# Editing a helical minibinder against an SHSP domain

The binder covers a surface built mainly from β-strands, where aromatic side chains lie beside a run of basic residues, with acidic groups at the margins. This surface belongs to an SHSP (small heat shock protein) domain-containing protein from Mesangiospermae. All structures and binding effects here are computed, and none is measured.

Target sequence: MTNTTSKDVAAFTDAKVDWRETPEAHVFKADLPGLKKEEVKVEVEDGNILQISGKRSSENEEKNDKWHRVERSSGKFMRRFKLPENAKVEEVKASMEKGVLSVTVPKMPERKPEVKSIDISG

Starting binder, 67 residues: SLEKQIEYYELEIILANQLIESAQMFMQSPSLSPKEKAEYQADIEANTKQIAEYEAILEELKKLLAQ

Folding the sequences together gives this model.
């Protein structure tokens, strides 16, 4: 059950994630070749931390010293983003296609400063 | 063990750098309020200090391991 040991924590890698902002959303794209969508998690922690993580749940290893003994950088990754306040975290959508994960975080409407015109008497 | 302590600080530095990069990225957003910009700037400074502290600790731990 518990695969989260200190060894697992030391073995994760930093996923490369591109960010793009449109008027409507923050869009994140990650190239995750060879991972299935069931091996990738997209989570929001504490209402504002987007976490993209993954662990290859691959089959049994080949008995080869150089391939399956590089445990430090294989099989796990994690990337965190502290989202700005205009992120609608409850409407986050994620999809994965051909090894590319797309996460779309809609933006709340901008709150513009309210300007009131005050009539001048006289 | 020394090796476990080294791994802990190496990971913490990675995580701190990720938060710095995230803050720098979002500070480029045109929709970011001045308050949020100040908060991201403070996060960058805090994590930068933490990295410097942990790098110093790592240097000492690696010296001990090499003995």
């Amino acid at each position: 059950m518990t695969n989260t040991t200190s060894k697992d924590v030391a073995a994760f890698t930093d996923a490369k994630v591109d960010w793009r902002e449109t008027p409507e959303a923050h869009v994140f794209k990650a190239d995750l070749p060879g991972l299935k969508k069931e091996e990738v998690k997209v989570e929001v922690e504490d209402g504002n931390i987007l976490q993209i993580s993954g662990k290859r749940s691959s089959e049994n290893e080949e008995k080869n010293d150089k391939w399956h003994r590089v445990e430090r950088s294989s099989g796990k990754f994690m990337r965190r983003f502290k989202l700005p306040e205009n992120a609608k975290v409850e409407e986050v959508k994620a999809s994965m296609e051909k090894g590319v994960l797309s996460v779309t975080v809609p933006k709340m409407p901008e709150r513009k400063p309210e300007v009131k015109s005050i009539d001048i008497s006289g | 063990s020394l090796e476990k302590q080294i791994e802990y600080y190496e990971l913490e530095i990675i995580l701190a750098n990720q938060l710095i990069e995230s803050a720098q990225m979002f500070m480029q957003s045109p929709s970011l309020s001045p308050k949020e910009k100040a908060e991201y700037q403070a996060d960058i400074e805090a994590n930068t200090k933490q990295i410097a502290e942990y790098e110093a600790i790592l240097e000492e731990l690696k010296k001990l391991l090499a003995q």

The binder meets the target with two helices and their connecting loop. Each mutant is made from the template, the best design so far. Target residues are always marked as such; all others are the binder's.

## E10Y/L15V/Q18V/S22W

In helix 1, E10 grazes target R72, L15 rests on target M78, Q18 contacts target M78 and R79, and S22 contacts target F81 and K82. The set seems to hurt predicted binding badly. No reliable pose emerges. Tryptophan may crowd the serine's site, but no edit is isolated.

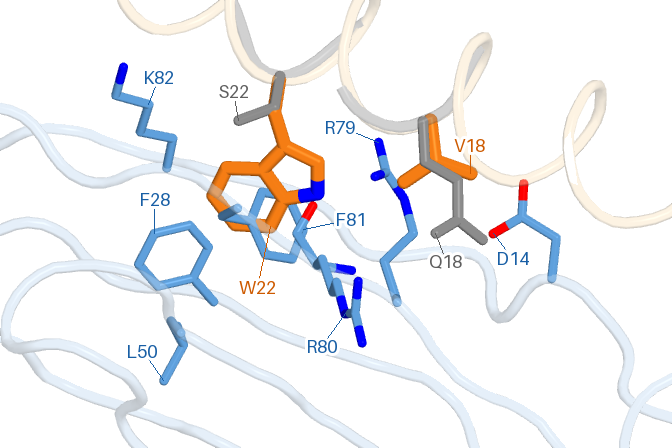
Q18V and S22W overlaid on the template's pose near target R79 to K82, with old side chains gray, new ones orange and target residues blue. Throughout, dashed lines are the polar contacts of just the one model drawn; some don't hold up in repeat predictions, and the text doesn't count them.

## S31G/L32K/E36H/E39K

In the loop, S31 hydrogen-bonds to target E21 and L32 brushes target P84. In helix 2, E36 and E39 sit near target E85, with E36 bonding to its backbone. These edits severely undermine the modelled interaction. The binder cannot be placed reliably, so contacts offer no explanation.

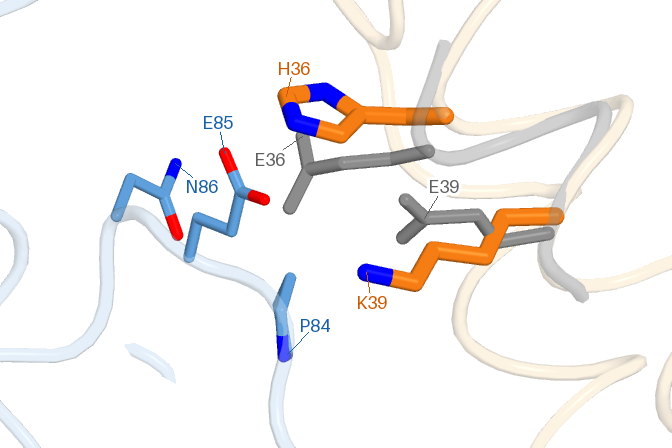
E36H and E39K overlaid on the template's pose near target P84, E85 and N86.

## L15F/S22V/F26M/S31E

L15, S22 and S31 touch target M78, F81 and E21 respectively, while F26 in helix 1 nestles among target W19, F28 and F81 to P84. The model reports greatly impaired binding. The pose is uncertain; losing the well-surrounded F26 ring is one plausible cause.

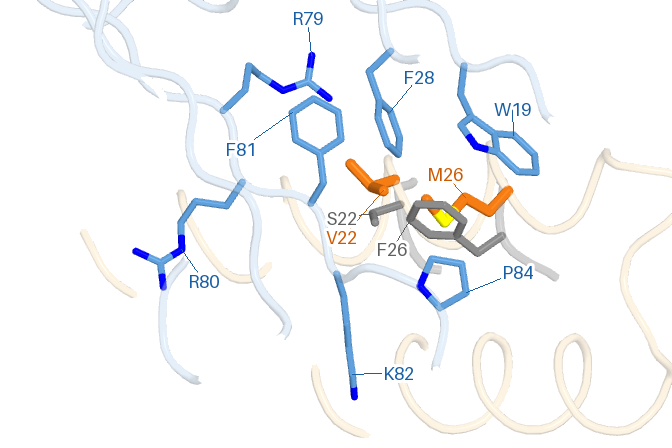
F26M and S22V with target W19, F28 and F81.

## L15K

L15 lies against target M78 from helix 1. The computed verdict on lysine is strongly beneficial, and this mutant becomes the template. K15 keeps that contact and also reaches target R80, despite their like charges. Its long, flexible chain probably lies along both residues while its charged tip stays in water.

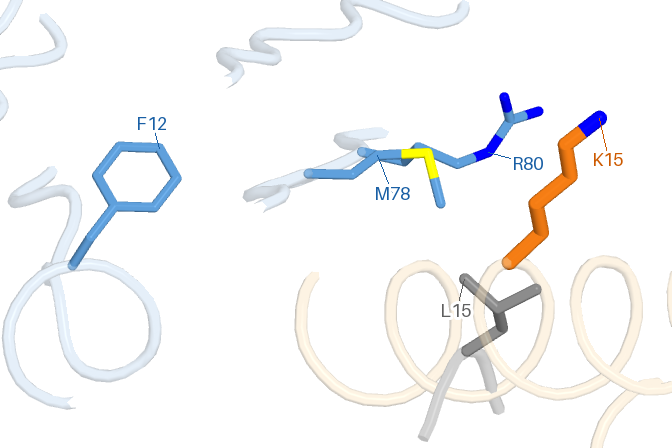
L15K with target F12, M78 and R80.

## L19E

L19, a helical turn further on, leans on target R80. The glutamate form is predicted to perform far worse than the template. E19 makes a salt bridge to that arginine, while K35 loses its bridge to target E85. In this setting, the new charge pair apparently fails to repay what is lost.

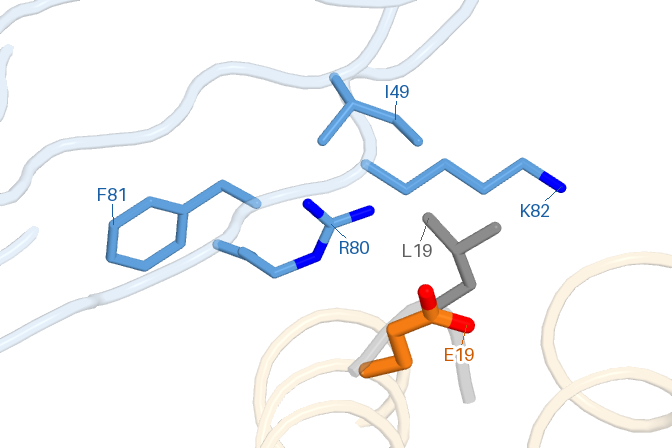
L19E with target I49 and R80.

## S29V

Loop residue S29 touches target W19 and hydrogen-bonds to target E21. The predicted outcome for engagement is a loss. Valine keeps the tryptophan contact but has no hydroxyl, so the missing hydrogen bond is the likely cost.

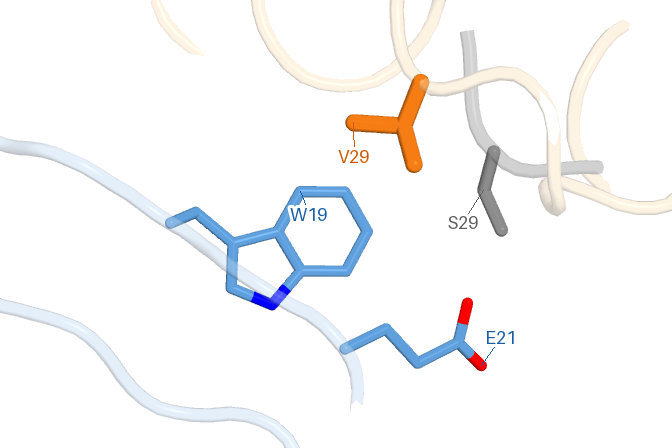
S29V with target W19 and E21.

## L19D

Aspartate replaces the leucine resting on target R80. The edit seems to hurt modelled binding. D19 pairs with the arginine and L11 regains a contact with target F12, yet a lone acid again appears a poor trade for leucine, perhaps because charged groups must shed water to pair.

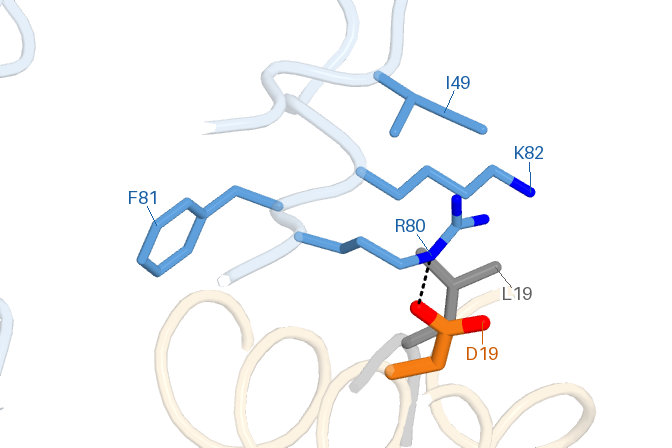
L19D with target I49 and R80.

## D43A

D43 in helix 2 forms a salt bridge with target K82. With alanine there, the predicted interaction is sharply undermined. A43 hardly reaches the lysine, and F26 loses contact with target K82 and L83. The bridge may therefore also help seat the neighbouring hydrophobic contacts.

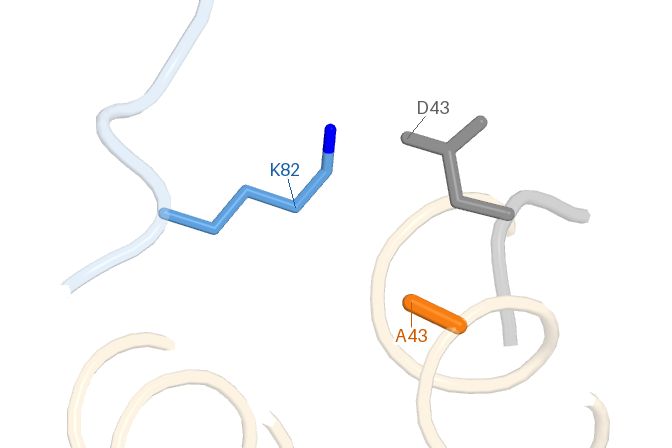
D43A with target K82.

## S31Y

S31 hydrogen-bonds from the loop to target E21. Model output shows improved binding, and S31Y joins L15K in the template. The tyrosine spreads across target E21, T22 and P23, while L11 picks up target F12 and F26 picks up target H26. Broader packing seems to outweigh the lost bond.

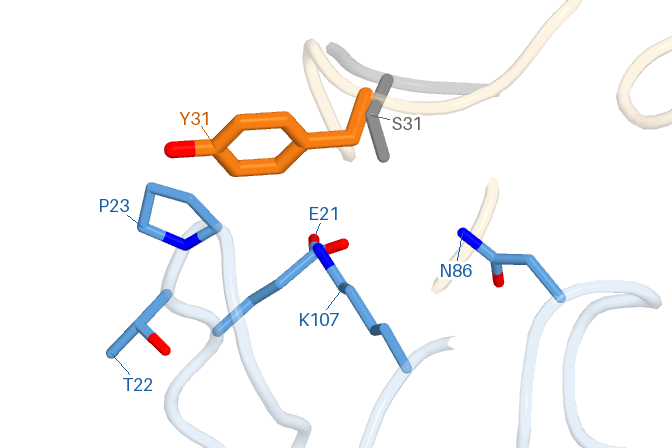
S31Y with target E21, T22 and P23.

## Q18W/S29K/E36H/Y40V

All four original residues make hydrogen bonds: Q18 to target D14, M78 and R80, S29 to target E21, E36 to target E85, and Y40 in helix 2 to target K82. The computed verdict is strongly detrimental. No dependable pose results, possibly because so many polar contacts are disturbed together.

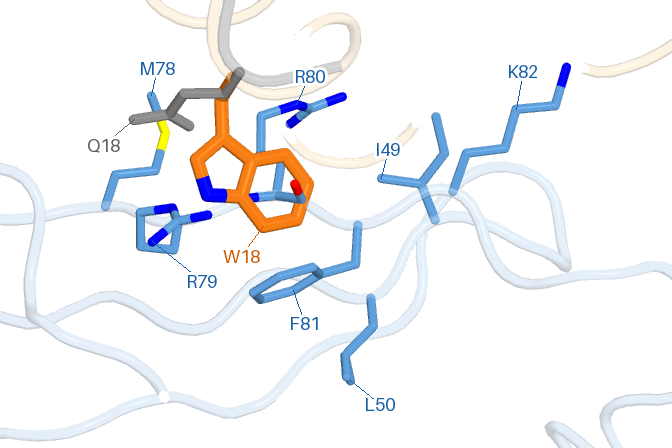
Q18W overlaid on the template's pose near target M78, R79 and R80.

## Q18S

Q18 in helix 1 bonds to target D14 and the backbone of target M78 and R80. The serine form is predicted to perform on a par with the template, which stays. S18 bonds to target R79 and the backbone of target R80, so the smaller polar residue apparently supplies a comparable set of contacts.

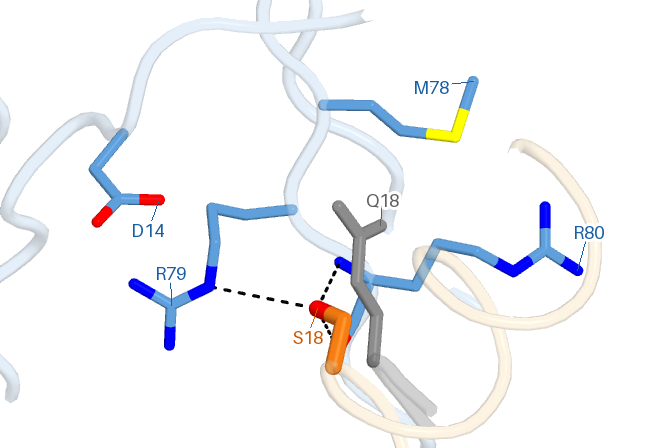
Q18S with target D14, M78, R79 and R80.

## L11V/K15Y/Q18S/Y31T

L11 touches target F12, K15 and Q18 engage target M78 and R80, and Y31 covers target E21 to P23. The modelled outcome is a loss of engagement. V11 has no lasting contact, Y15 keeps lysine's partners, S18 bonds to the backbone of target R80, and T31 bonds to target E21 and N86. Reduced packing at positions 11 and 31 may contribute.

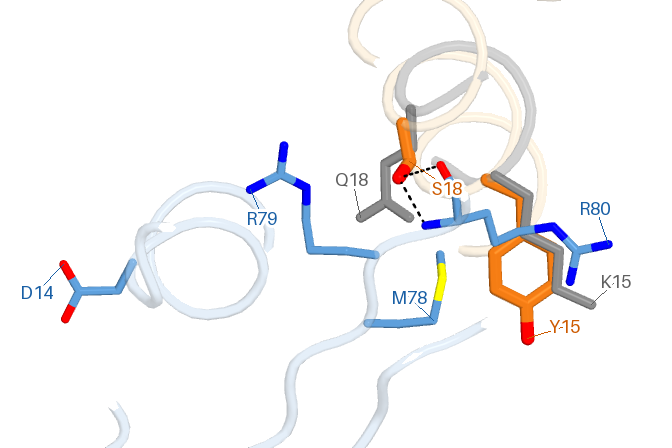
Q18S and K15Y with target D14, M78, R79 and R80.

## Q18D/M25E/Y31F/D43N

Q18 bonds to the target backbone, M25 in helix 1 lies on target W19 and F81, Y31 covers target E21 to P23, and D43 pairs with target K82. The combination seems very harmful to predicted binding. Its placement is unresolved. A charge facing aromatic rings and a neutralized salt bridge are both suspects.

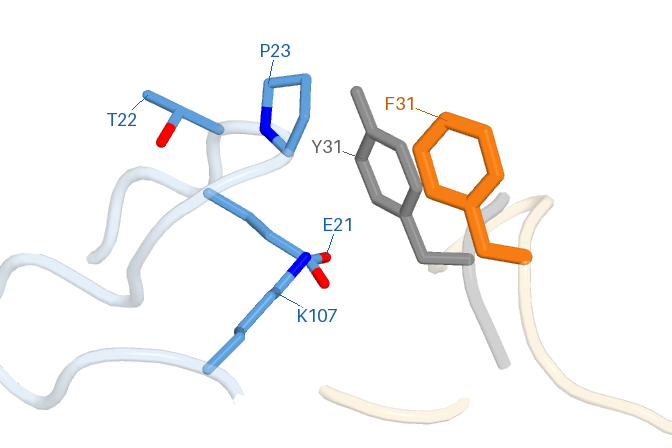
Y31F overlaid on the template's pose near target E21, T22 and P23.

## K15Y

K15 runs alongside target M78 and R80. Due to the tyrosine, the computed interaction is weakened. Y15 touches both residues and removes the like-charge pairing, so the contacts do not explain the loss. A flexible chain may simply fit better than a rigid ring.

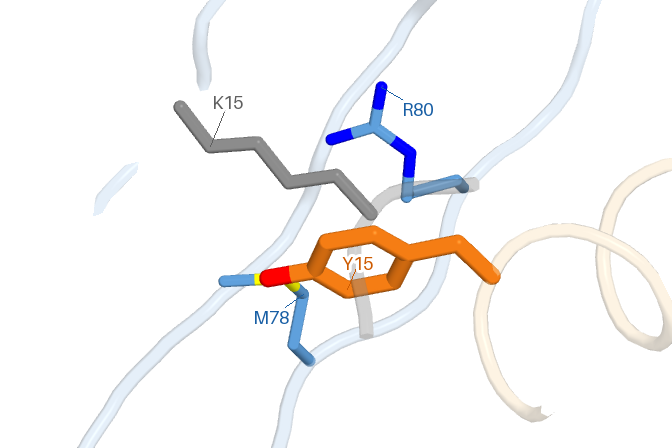
K15Y with target M78 and R80.

## Y40F

Y40 rests on target K82 and P84 and bonds to the lysine's backbone. The model returns essentially unaltered binding, and the template stays. F40 retains only the proline contact, suggesting that the hydroxyl adds little.

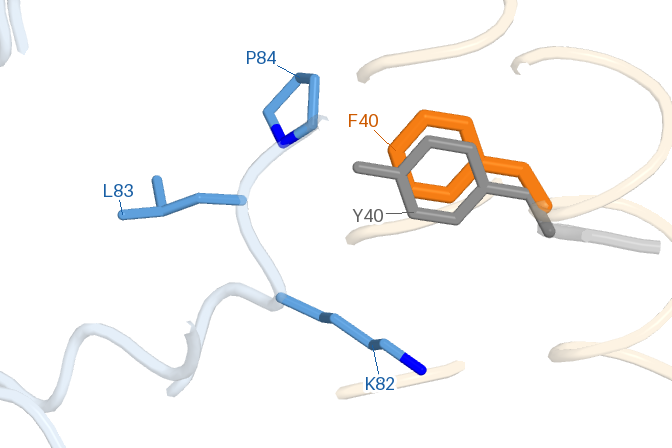
Y40F with target K82, L83 and P84.

## I14V/K15E/M25Y/Y31L

I14 in helix 1 touches target F12, K15 meets target M78 and R80, M25 meets target W19 and F81, and Y31 covers target E21 to P23. The prediction rates this mutant highly detrimental. Without a trustworthy pose, the cause remains open.

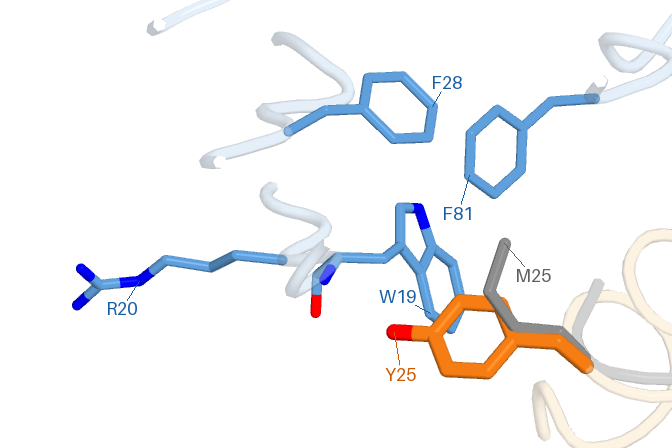
M25Y overlaid on the template's pose near target W19, F28 and F81.

## I14V/Q18S/L19E/K35R

I14 touches target F12, Q18 bonds to target D14, M78 and R80, L19 leans on target R80, and K35 in helix 2 only skims target E85. This form is predicted to outperform the template and replaces it.

V14 keeps its contact, and S18 and S22 both bond to target R79 and the backbone of target R80. E19 forms a salt bridge with target R80, and R35 with target E85. L19E alone gives a large predicted loss and drops the bridge from position 35, so arginine may compensate, or the smaller S18 may let the helix settle differently. No single edit can be credited.

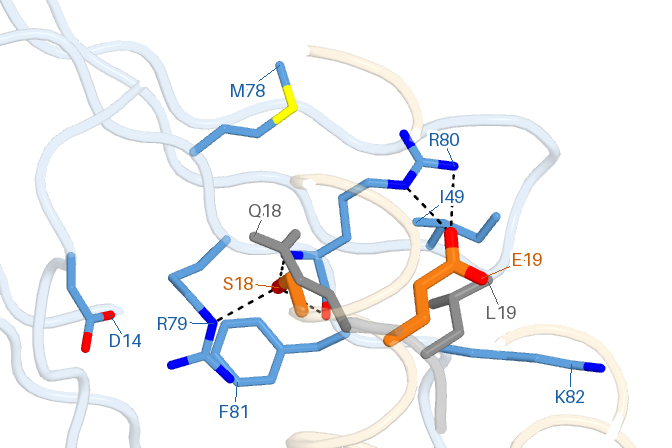
Q18S and L19E with target M78, R79, R80 and F81.

## What the target wants

The best design carries I14V/K15/S18/E19 in helix 1, Y31 in the loop and R35 in helix 2, and is predicted to bind far better than the start.

Final binder: SLEKQIEYYELEIVKANSEIESAQMFMQSPYLSPREKAEYQADIEANTKQIAEYEAILEELKKLLAQ

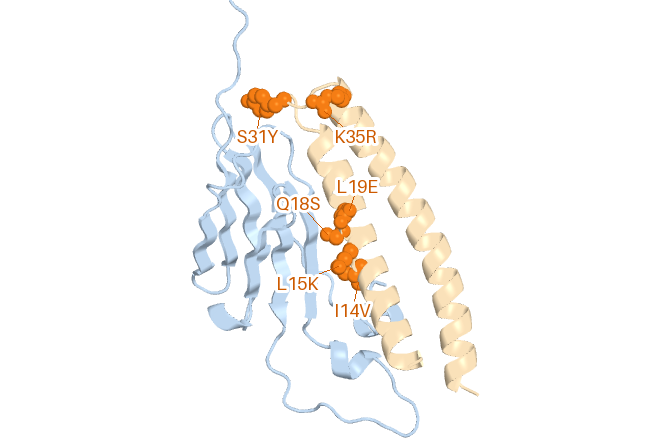
The final complex, with the target pale blue, the binder pale orange and side chains that differ from the start as orange spheres.

The predictions favor a hydrophobic centre, with M25 and F26 against target W19 and F81, and L11 and V14 covering target F12. Support for these positions comes from contacts and combined edits only.

Single edits favor lysine over leucine or tyrosine at 15, serine at 29 to bond with target E21, tyrosine at 31 for packing, and aspartate at 43 to pair with target K82. Position 18 accepts glutamine or serine, and position 40 tyrosine or phenylalanine. The best model also has a small polar residue at 22 against the target strand and arginine at 35 facing target E85.

The predictions disfavor removing the D43 charge or S29 hydroxyl, and placing an acid at 19 without accompanying edits. Every combination that alters position 22, 25 or 26 also fares badly. Charge matching alone is a poor guide here: beside target R80, a lysine improves predicted binding while a lone new salt bridge does not.